Client: The target is an HMA domain-containing protein from Prolixibacteraceae, and the binder is a nanobody. Structures and changes in binding alike are computed here; none has been measured.
Target sequence: MKTSLLLSLFILIAVACNQKDTKTAPEKAVADIELVYHVEGMTCDHCEMSIQKGVNELEGIAEVQANHEDSTTRVVYNPSVTDPGKIMAAIEKRGYRVVK
Starting nanobody, numbered straight along the chain: QVQLVESGGGSAQPGGSLRLSCAVSGSLSNLKALGWFRQAPGKQRELVARIYSSSSTKNYADSVKGRFTISRDNGWNTVYLQSNSLKPEDSAVYYCNVKKYNSDNFNNDNYWGQGTQVTVSS

Computed backbone of the complex, before any changes:
């Protein structure tokens, strides 16, 4: 009887072989979603920090990066806990306008 | 300043179970979430399960819903993943994760353990 202590990646290679790269589904379990808002009124680093602070008060936010140079706020969030409308409201509560 | 040590990995048969544990030490101030991620060779690290500290809301990847259960002790010093009905596609290195809010940059920091291997034979 062969007792195999599998510290090896061998089994993982055999399971993960994607010679066909089947497109049956984007089955990747995506827990968090990335969304980029266009946000007017950011003129400096303090504006960025204010937006980031406001968005991070929401539960379910993985990342937020506000950038006044291109007027964007990138947010990675859990759609089971929060949603784009709540995030927009958090940005607007800090005094900035989200453009659609 | 947060140290994470996973345990409980190993080999299982299809349909079997494993219970993963993560010992969490260090400061838990500004804790946002604790969770489990996994990474198979040649794939990106993916979320398996997460508990949010404020609401205790649990979040699962679709691929593990109904099979895996995340839990924690009262002090957040140990996080568990009960992994039932294991399949060969569950084979991966499982990483414990702590997310903390960083007030210096108003964003979140991630802390990772070294990982524990789970292997489900085919």

Client: The start is the current lead. Take aspartate in place of Asn108, in the third binding loop, CDR3. Would it tighten or loosen the grip on the target?

Consultant: Loosen it, by prediction. Neither the start nor this mutant has a pose clear enough to trust, so no contact explains the result. Aspartate is about asparagine's size but negatively charged, so the charge may be what hurts. The start stays the lead.

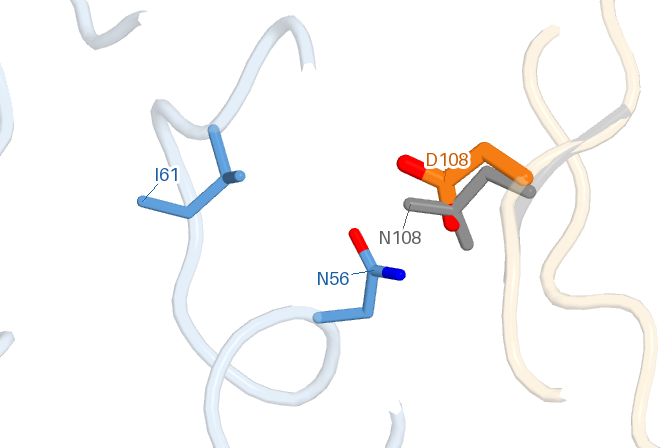
Close-up of aspartate in place of Asn108, near target residues Asn56 and Ile61, with the old side chain gray, the new one orange and the target blue. In every panel, a dashed line is a polar contact in that particular model; the text counts only contacts that most of the models share.

Client: Next, phenylalanine in place of Asn107, one position earlier in CDR3. Would that variant bind the target less well than the current lead?

Consultant: No, about as well, according to the model. A small polar side chain becomes a large aromatic one, yet the ranking hardly moves. The binding pose is still unsettled, so the contacts can't say why. The lead is unchanged.

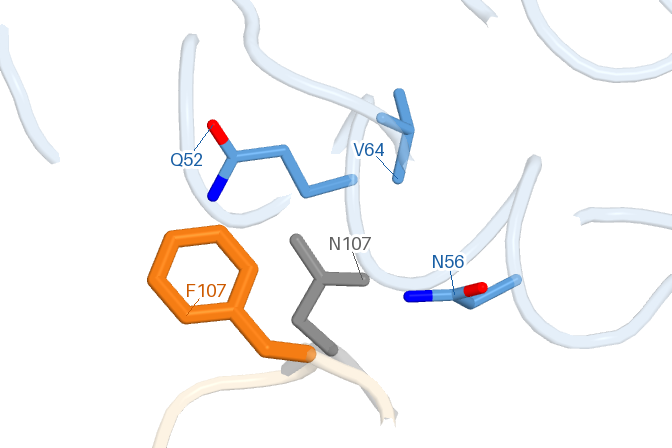
Close-up of phenylalanine in place of Asn107, near target residues Gln52, Asn56 and Val64.

Client: In a hypothetical where the current lead acquires three CDR3 changes, phenylalanine in place of Asn105, tryptophan in place of Phe106 and glycine in place of Asn108, which direction would binding move?

Consultant: Downward, the prediction says. The set adds aromatic bulk at 105 and 106 and removes the side chain at 108. With no reliable pose and three changes at once, the loss can't be pinned on any one of them. The start remains the lead.

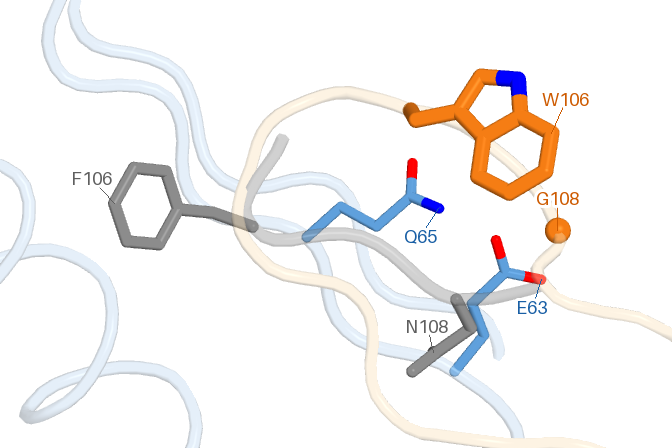
Close-up of tryptophan in place of Phe106 and glycine in place of Asn108, near target residues Glu63 and Gln65.

Client: Quick sanity check on another trio: glycine in place of Tyr52 and of Ser55, both in the second loop, CDR2, plus phenylalanine in place of Asn105. Gain, loss, or wash?

Consultant: A predicted loss. Two CDR2 side chains vanish, one of them a large aromatic ring, while CDR3 gains a ring. Which change matters is hidden, because the modelled pose is too uncertain to read. The lead stands.

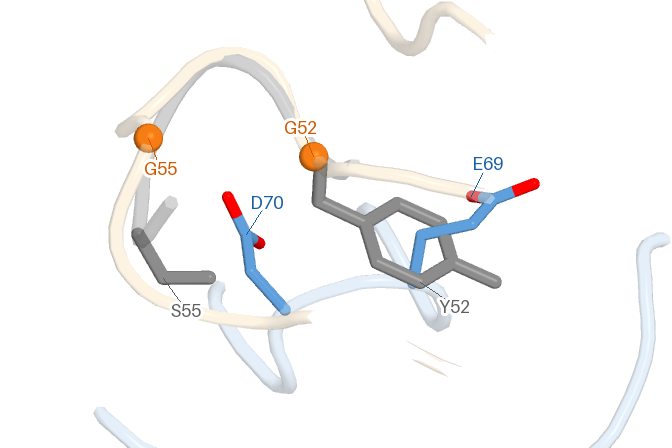
Close-up of glycine in place of Tyr52 and Ser55, near target residues Glu69 and Asp70.

Client: Take position 52 alone, then: glutamine in place of Tyr52. Would it tighten or loosen the grip?

Consultant: Loosen it, as modelled. Glutamine is polar and has no aromatic ring, so the ring may be what is missed. That rests on the chemistry alone, since there are still no dependable contacts. The start is kept.

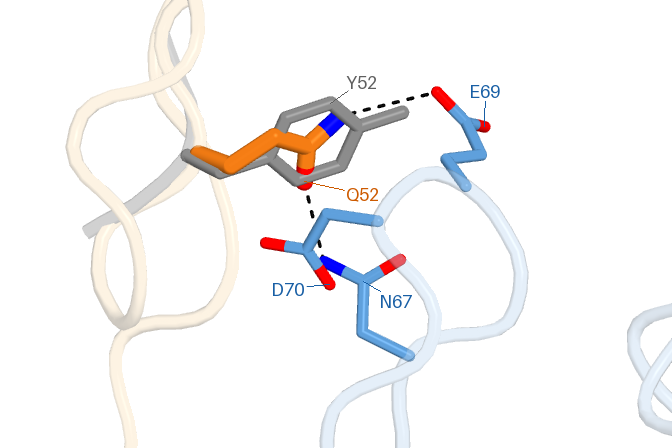
Close-up of glutamine in place of Tyr52, near target residues Asn67, Glu69 and Asp70.

Client: And threonine in place of Tyr52? Would that variant bind less well than the current lead?

Consultant: Yes, less well, by prediction. Threonine is much smaller and also lacks the ring, which fits the same inference. Again, no trustworthy pose shows what Tyr52 was touching. The start is still the lead.

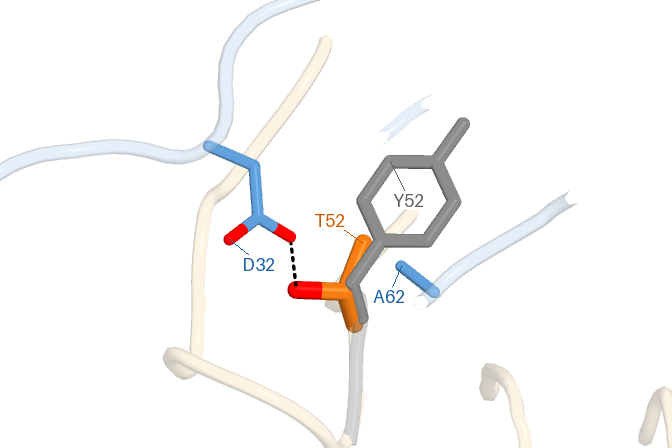
Close-up of threonine in place of Tyr52, near target residues Asp32 and Ala62.

Client: Suppose the current lead acquires threonine in place of Ser53 and arginine in place of Ser54, both in CDR2, and threonine in place of Phe106 in CDR3. Which direction would binding move?

Consultant: Upward, and by a large predicted margin. This mutant becomes the lead, carrying all three changes, and it is the first with a pose worth reading. Thr106 lies against the target's Met49 and Lys53, and its backbone hydrogen-bonds to Gln52. The backbone of Arg54 hydrogen-bonds to Glu59, which Thr53 only grazes. Exchanging a bulky ring for a small polar side chain at 106 may help, but the three changes came together and can't be ranked.

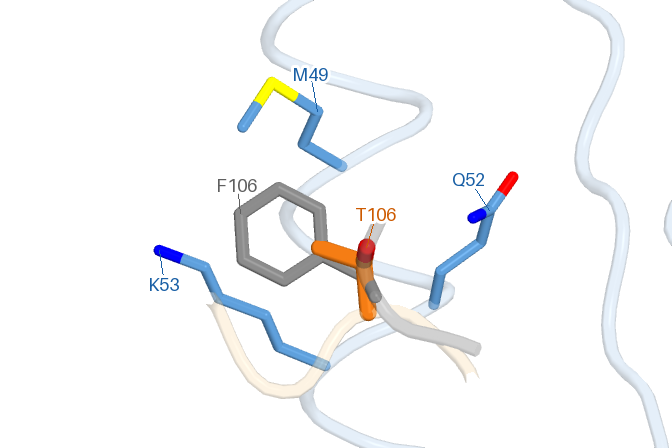
Close-up of threonine in place of Phe106, near target residues Met49, Gln52 and Lys53.

Client: Quick sanity check on isoleucine in place of Asn59, in CDR2: gain, loss, or wash?

Consultant: A predicted gain, and the change is carried forward. Asn59 had a hydrogen bond to the target's Asn78; Ile59 has only light contact with Asn78, Ser80 and Val81. Tyr52 loses its own hydrogen bond to Asn78 as well. So the gain comes despite fewer polar contacts, perhaps because a nonpolar side chain is better suited to sitting near Val81.

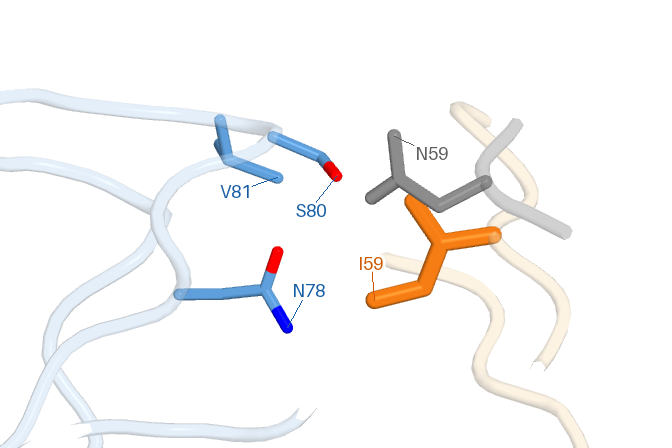
Close-up of isoleucine in place of Asn59, near target residues Asn78, Ser80 and Val81.

Client: Now glycine in place of Asn30 and arginine in place of Lys32, both in the first loop, CDR1, with leucine in place of Asn107. Would the trio tighten or loosen the grip?

Consultant: Loosen it badly, in the model. Position 30 has no lasting contact either way. Arg32 keeps hydrogen bonds to Asn56 and its backbone, but no longer reaches the backbone of Ile61. Asn107 had hydrogen-bonded to the backbone of Val64; Leu107 cannot, and rests on Lys23 instead. The whole pose shifts, and Asn108 loses its hydrogen bonds to the backbones of Ile61 and Ala62. The three changes can't be separated here, and the lead is unchanged.

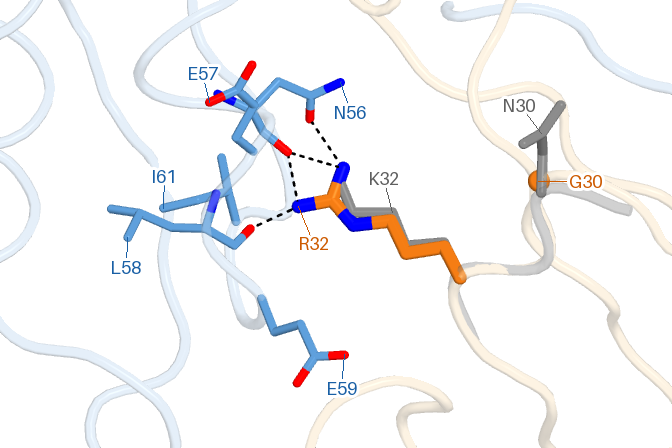
Close-up of arginine in place of Lys32 and glycine in place of Asn30, near target residues Asn56, Glu59 and Ile61.

Client: What about aspartate in place of Arg54, with leucine in place of both Tyr101 and Asn105 in CDR3? Would that variant bind less well than the current lead?

Consultant: Yes, far less well, by prediction. Arg54 had a salt bridge with the target's Glu57, while Tyr101 and Asn105 made only slight contacts, both touching Asn56. The mutant has no reliable pose. Aspartate would set a negative charge near Glu57, a likely source of trouble, though the leucines may share the blame. The lead stays.

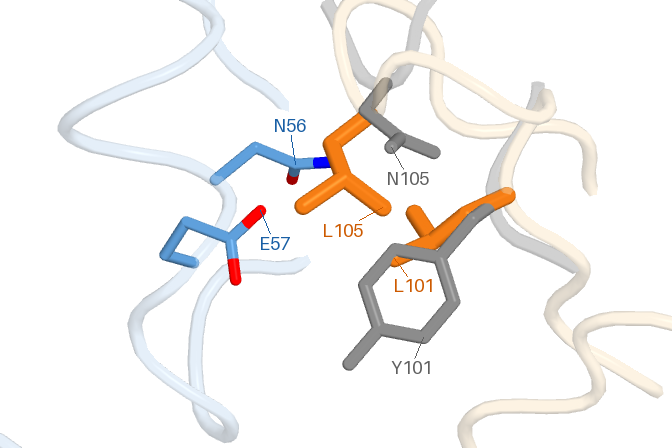
Close-up of leucine in place of Asn105 and Tyr101, near target residues Asn56 and Glu57.

Client: In a hypothetical where the current lead acquires only leucine in place of Asn107, which direction would binding move?

Consultant: Sharply downward, as predicted. The backbone bond from 107 to Asn56 survives, but the side chain's hydrogen bond to the backbone of Val64 is gone, since leucine cannot form one. The pose shifts: Arg50 and Lys99 gain salt bridges with Glu27, while Thr106 loses its backbone bond to Gln52. Those new charge pairs evidently don't make up the difference. The lead keeps Asn107.

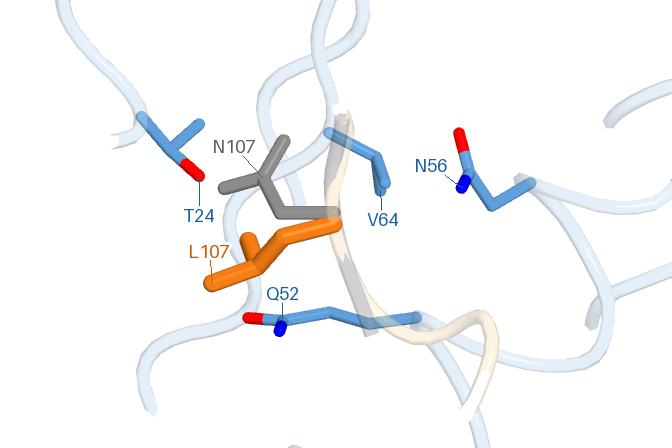
Close-up of leucine in place of Asn107, near target residues Thr24, Gln52, Asn56 and Val64.

Client: Quick sanity check on three together: arginine in place of Lys32, isoleucine in place of Lys99 in CDR3, and leucine in place of Asn107. Gain, loss, or wash?

Consultant: A gain, by prediction, and all three go into the lead. Ile99 lies on the target's Ala62, as Lys99 did, and a nonpolar side chain may suit that spot better. Arg32 and Leu107 touch only lightly, but Tyr101 now packs on Asn56 and hydrogen-bonds to it and to the backbone of Ile61. Leucine at 107 failed alone, so its value seems to depend on its partners; no mutant isolates which one.

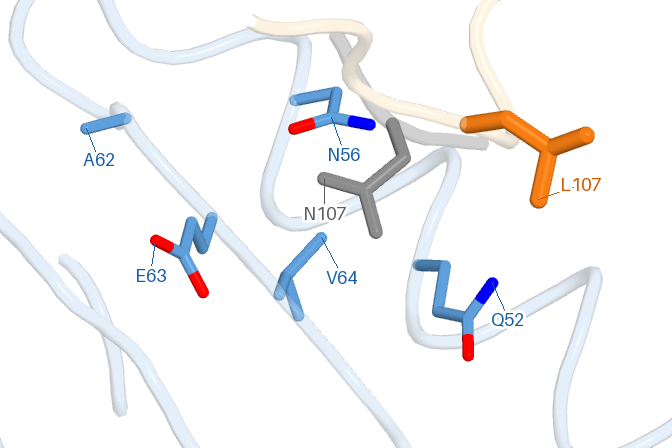
Close-up of leucine in place of Asn107, near target residues Gln52, Asn56, Ala62, Glu63 and Val64.

Client: Next, phenylalanine in place of Ser55, isoleucine in place of Thr106 and arginine in place of Asn108. Would they tighten or loosen the grip?

Consultant: Loosen it greatly, the model says. Ser55 hydrogen-bonded to Glu59 through both backbone and side chain. Thr106 packed on Met49 and Lys53, and Asn108 bonded to Asn56 and the backbone of Val64. No dependable pose survives. Phenylalanine is far bulkier than serine and can't replace its side-chain bond, which may contribute, but the blame can't be divided. The lead holds.

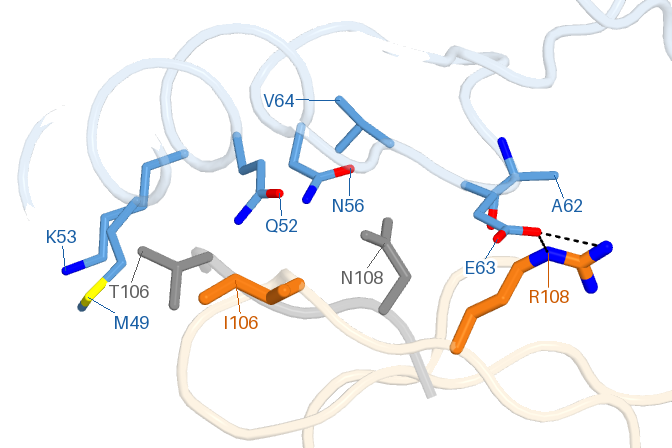
Close-up of arginine in place of Asn108 and isoleucine in place of Thr106, near target residues Met49, Asn56, Ala62 and Val64.

Client: Then proline in place of Asp104, in CDR3. Would that variant bind less well than the current lead?

Consultant: No, better, by prediction, and the proline is carried forward. Asp104 merely grazed the target's Lys53, and Pro104 merely grazes Met49. The larger differences are nearby: Thr106 gains a side-chain hydrogen bond to Gln52 and a backbone one to Asn56, while Tyr101 loses its hydrogen bonds. The contacts hint at a better-placed Thr106 but don't settle the cause.

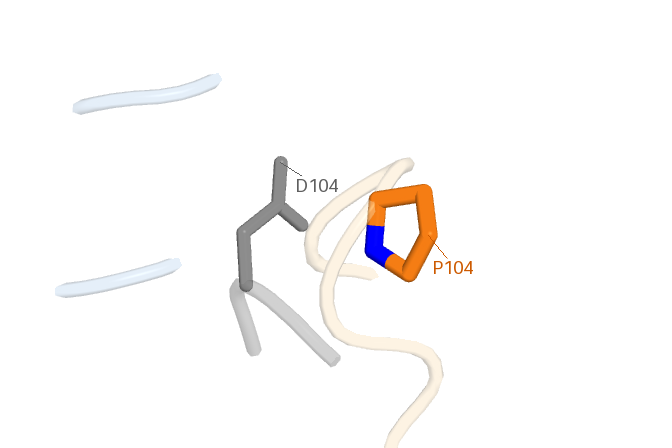
Close-up of proline in place of Asp104.

Client: Suppose the current lead acquires three CDR2 changes: tyrosine in place of Arg50, and asparagine in place of Ser55 and of Lys58. Which direction would binding move?

Consultant: Steeply downward, in the prediction. Arg50 had a salt bridge with the target's Asp32, and Ser55 had its two hydrogen bonds to Glu59; Lys58 had no lasting contact. None of this can be traced in the mutant, whose pose is unreliable. Tyrosine has no positive charge to offer Asp32, a plausible part of the loss. The lead is unchanged.

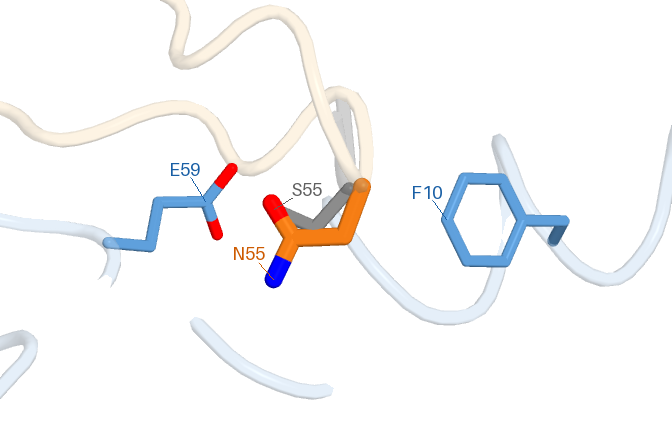
Close-up of asparagine in place of Ser55, near target residues Phe10 and Glu59.

Client: Quick sanity check on threonine in place of Arg50, leucine in place of Ile99 and serine in place of Thr106: gain, loss, or wash?

Consultant: A heavy loss, as modelled. Ser106 keeps every contact Thr106 had. Thr50, though, has no charge to pair with Asp32, and Leu99 touches Ala62 more weakly than Ile99 did. The pose shifts, and Asn108 no longer packs on Ala62. The missing salt bridge is a reasonable suspect, not a proven one. The lead stays.

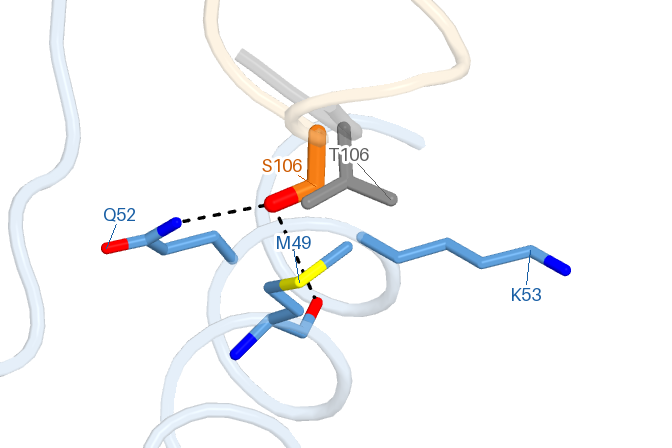
Close-up of serine in place of Thr106, near target residues Met49, Gln52 and Lys53.

Client: Return to 108, with histidine in place of Asn108. Would it tighten or loosen the grip?

Consultant: Loosen it, by prediction. His108 keeps the hydrogen bond to Asn56 and packs more widely, over Asn56, Ile61 and Ala62. It loses asparagine's hydrogen bonds to the backbones of Ile61 and Ala62, which probably outweighs the extra packing. Asn108 stays in the lead.

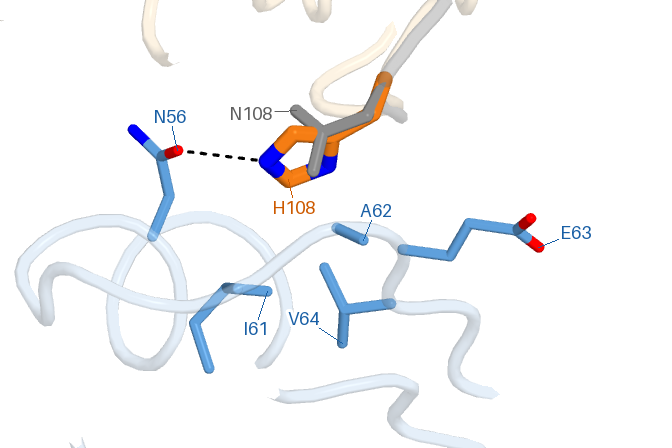
Close-up of histidine in place of Asn108, near target residues Asn56, Ile61, Ala62 and Val64.

Client: And histidine in place of Tyr52? Would that variant bind less well than the current lead?

Consultant: Yes, far less well, in the model. Tyr52 packs on the target's Glu59, Gly60 and Val81; with histidine, no trustworthy pose remains. Histidine is aromatic too, but smaller and more polar, so a ring alone seems not to be enough. The lead keeps Tyr52.

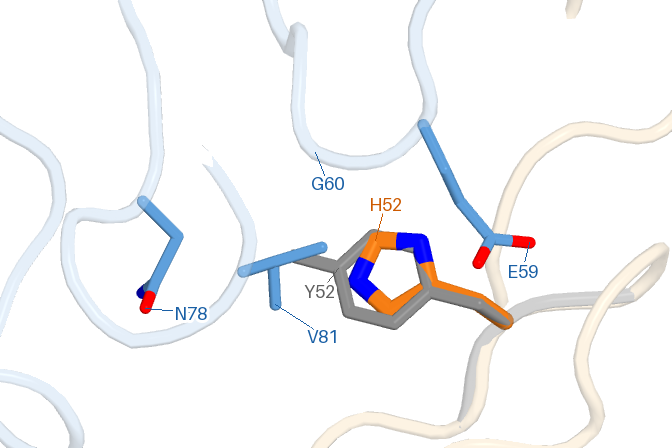
Close-up of histidine in place of Tyr52, near target residues Glu59, Gly60, Asn78 and Val81.

Client: Say the current lead acquires proline in place of Tyr101, leucine in place of Pro104 and phenylalanine in place of Leu107. Which direction would binding move?

Consultant: Downward, by prediction. Pro101 only brushes Asn56, where Tyr101 packed, probably because it is smaller and has no aromatic ring. Phe107 gives up the packing on Gln52. Leu104 gains a backbone bond to Lys53 and Asn105 a hydrogen bond to Asn56, but the pose shifts and Ile99 leaves Ala62. The changes can't be judged singly, and the lead is unchanged.

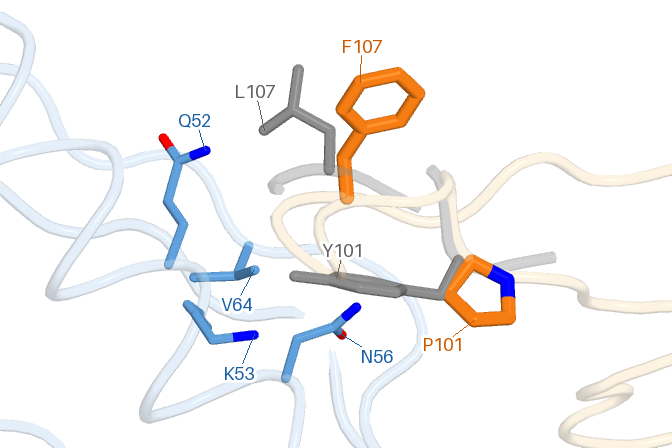
Close-up of phenylalanine in place of Leu107 and proline in place of Tyr101, near target residues Gln52, Lys53, Asn56 and Val64.

Client: Which design finishes best?

Consultant: The lead that took proline at 104, predicted to bind far better than the start. It also carries Arg32, Thr53, Arg54, Ile59, Ile99, Thr106 and Leu107.
Final nanobody: QVQLVESGGGSAQPGGSLRLSCAVSGSLSNLRALGWFRQAPGKQRELVARIYTRSSTKIYADSVKGRFTISRDNGWNTVYLQSNSLKPEDSAVYYCNVIKYNSPNTLNDNYWGQGTQVTVSS

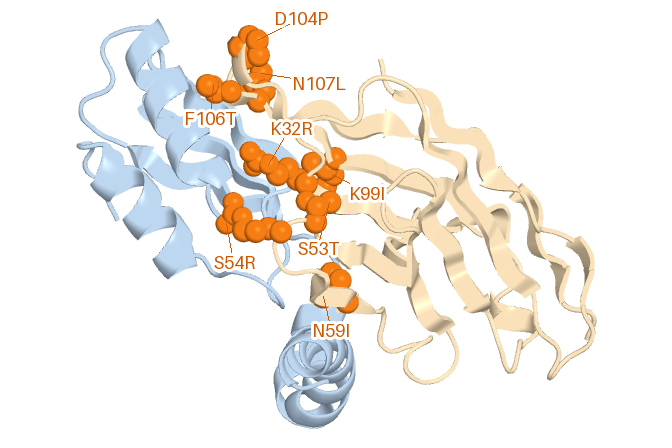
The whole final complex, target pale blue and binder pale orange, with side chains that differ from the start as orange spheres.

Client: So what does this target want from a binder?

Consultant: In CDR2, the predictions favor a full tyrosine at 52, against Glu59, Gly60 and Val81; glutamine, threonine and histidine each did worse alone. They favor a nonpolar isoleucine at 59, beside Asn78. Positive charge looks useful at 50, facing Asp32, and at 54, near Glu57 and Glu59, and a small polar serine at 55, bonded to Glu59. Those three were only ever changed in company, so they are less certain.

In CDR3, asparagine at 108 is the best supported: it bonds to Asn56 and to the backbones of Ile61 and Ala62, and aspartate and histidine both did worse alone. Proline at 104 helped by itself. Threonine at 106, against Met49, Gln52 and Lys53, tyrosine at 101 on Asn56 and isoleucine at 99 on Ala62 look favorable, but were tested only in groups. Leucine at 107 depends on its surroundings.

What the predictions advise against is shrinking Tyr52, replacing Asn108, or giving up the positive charges that face the target's acidic residues. They also caution against carrying a change like Leu107 into a new background without its partners.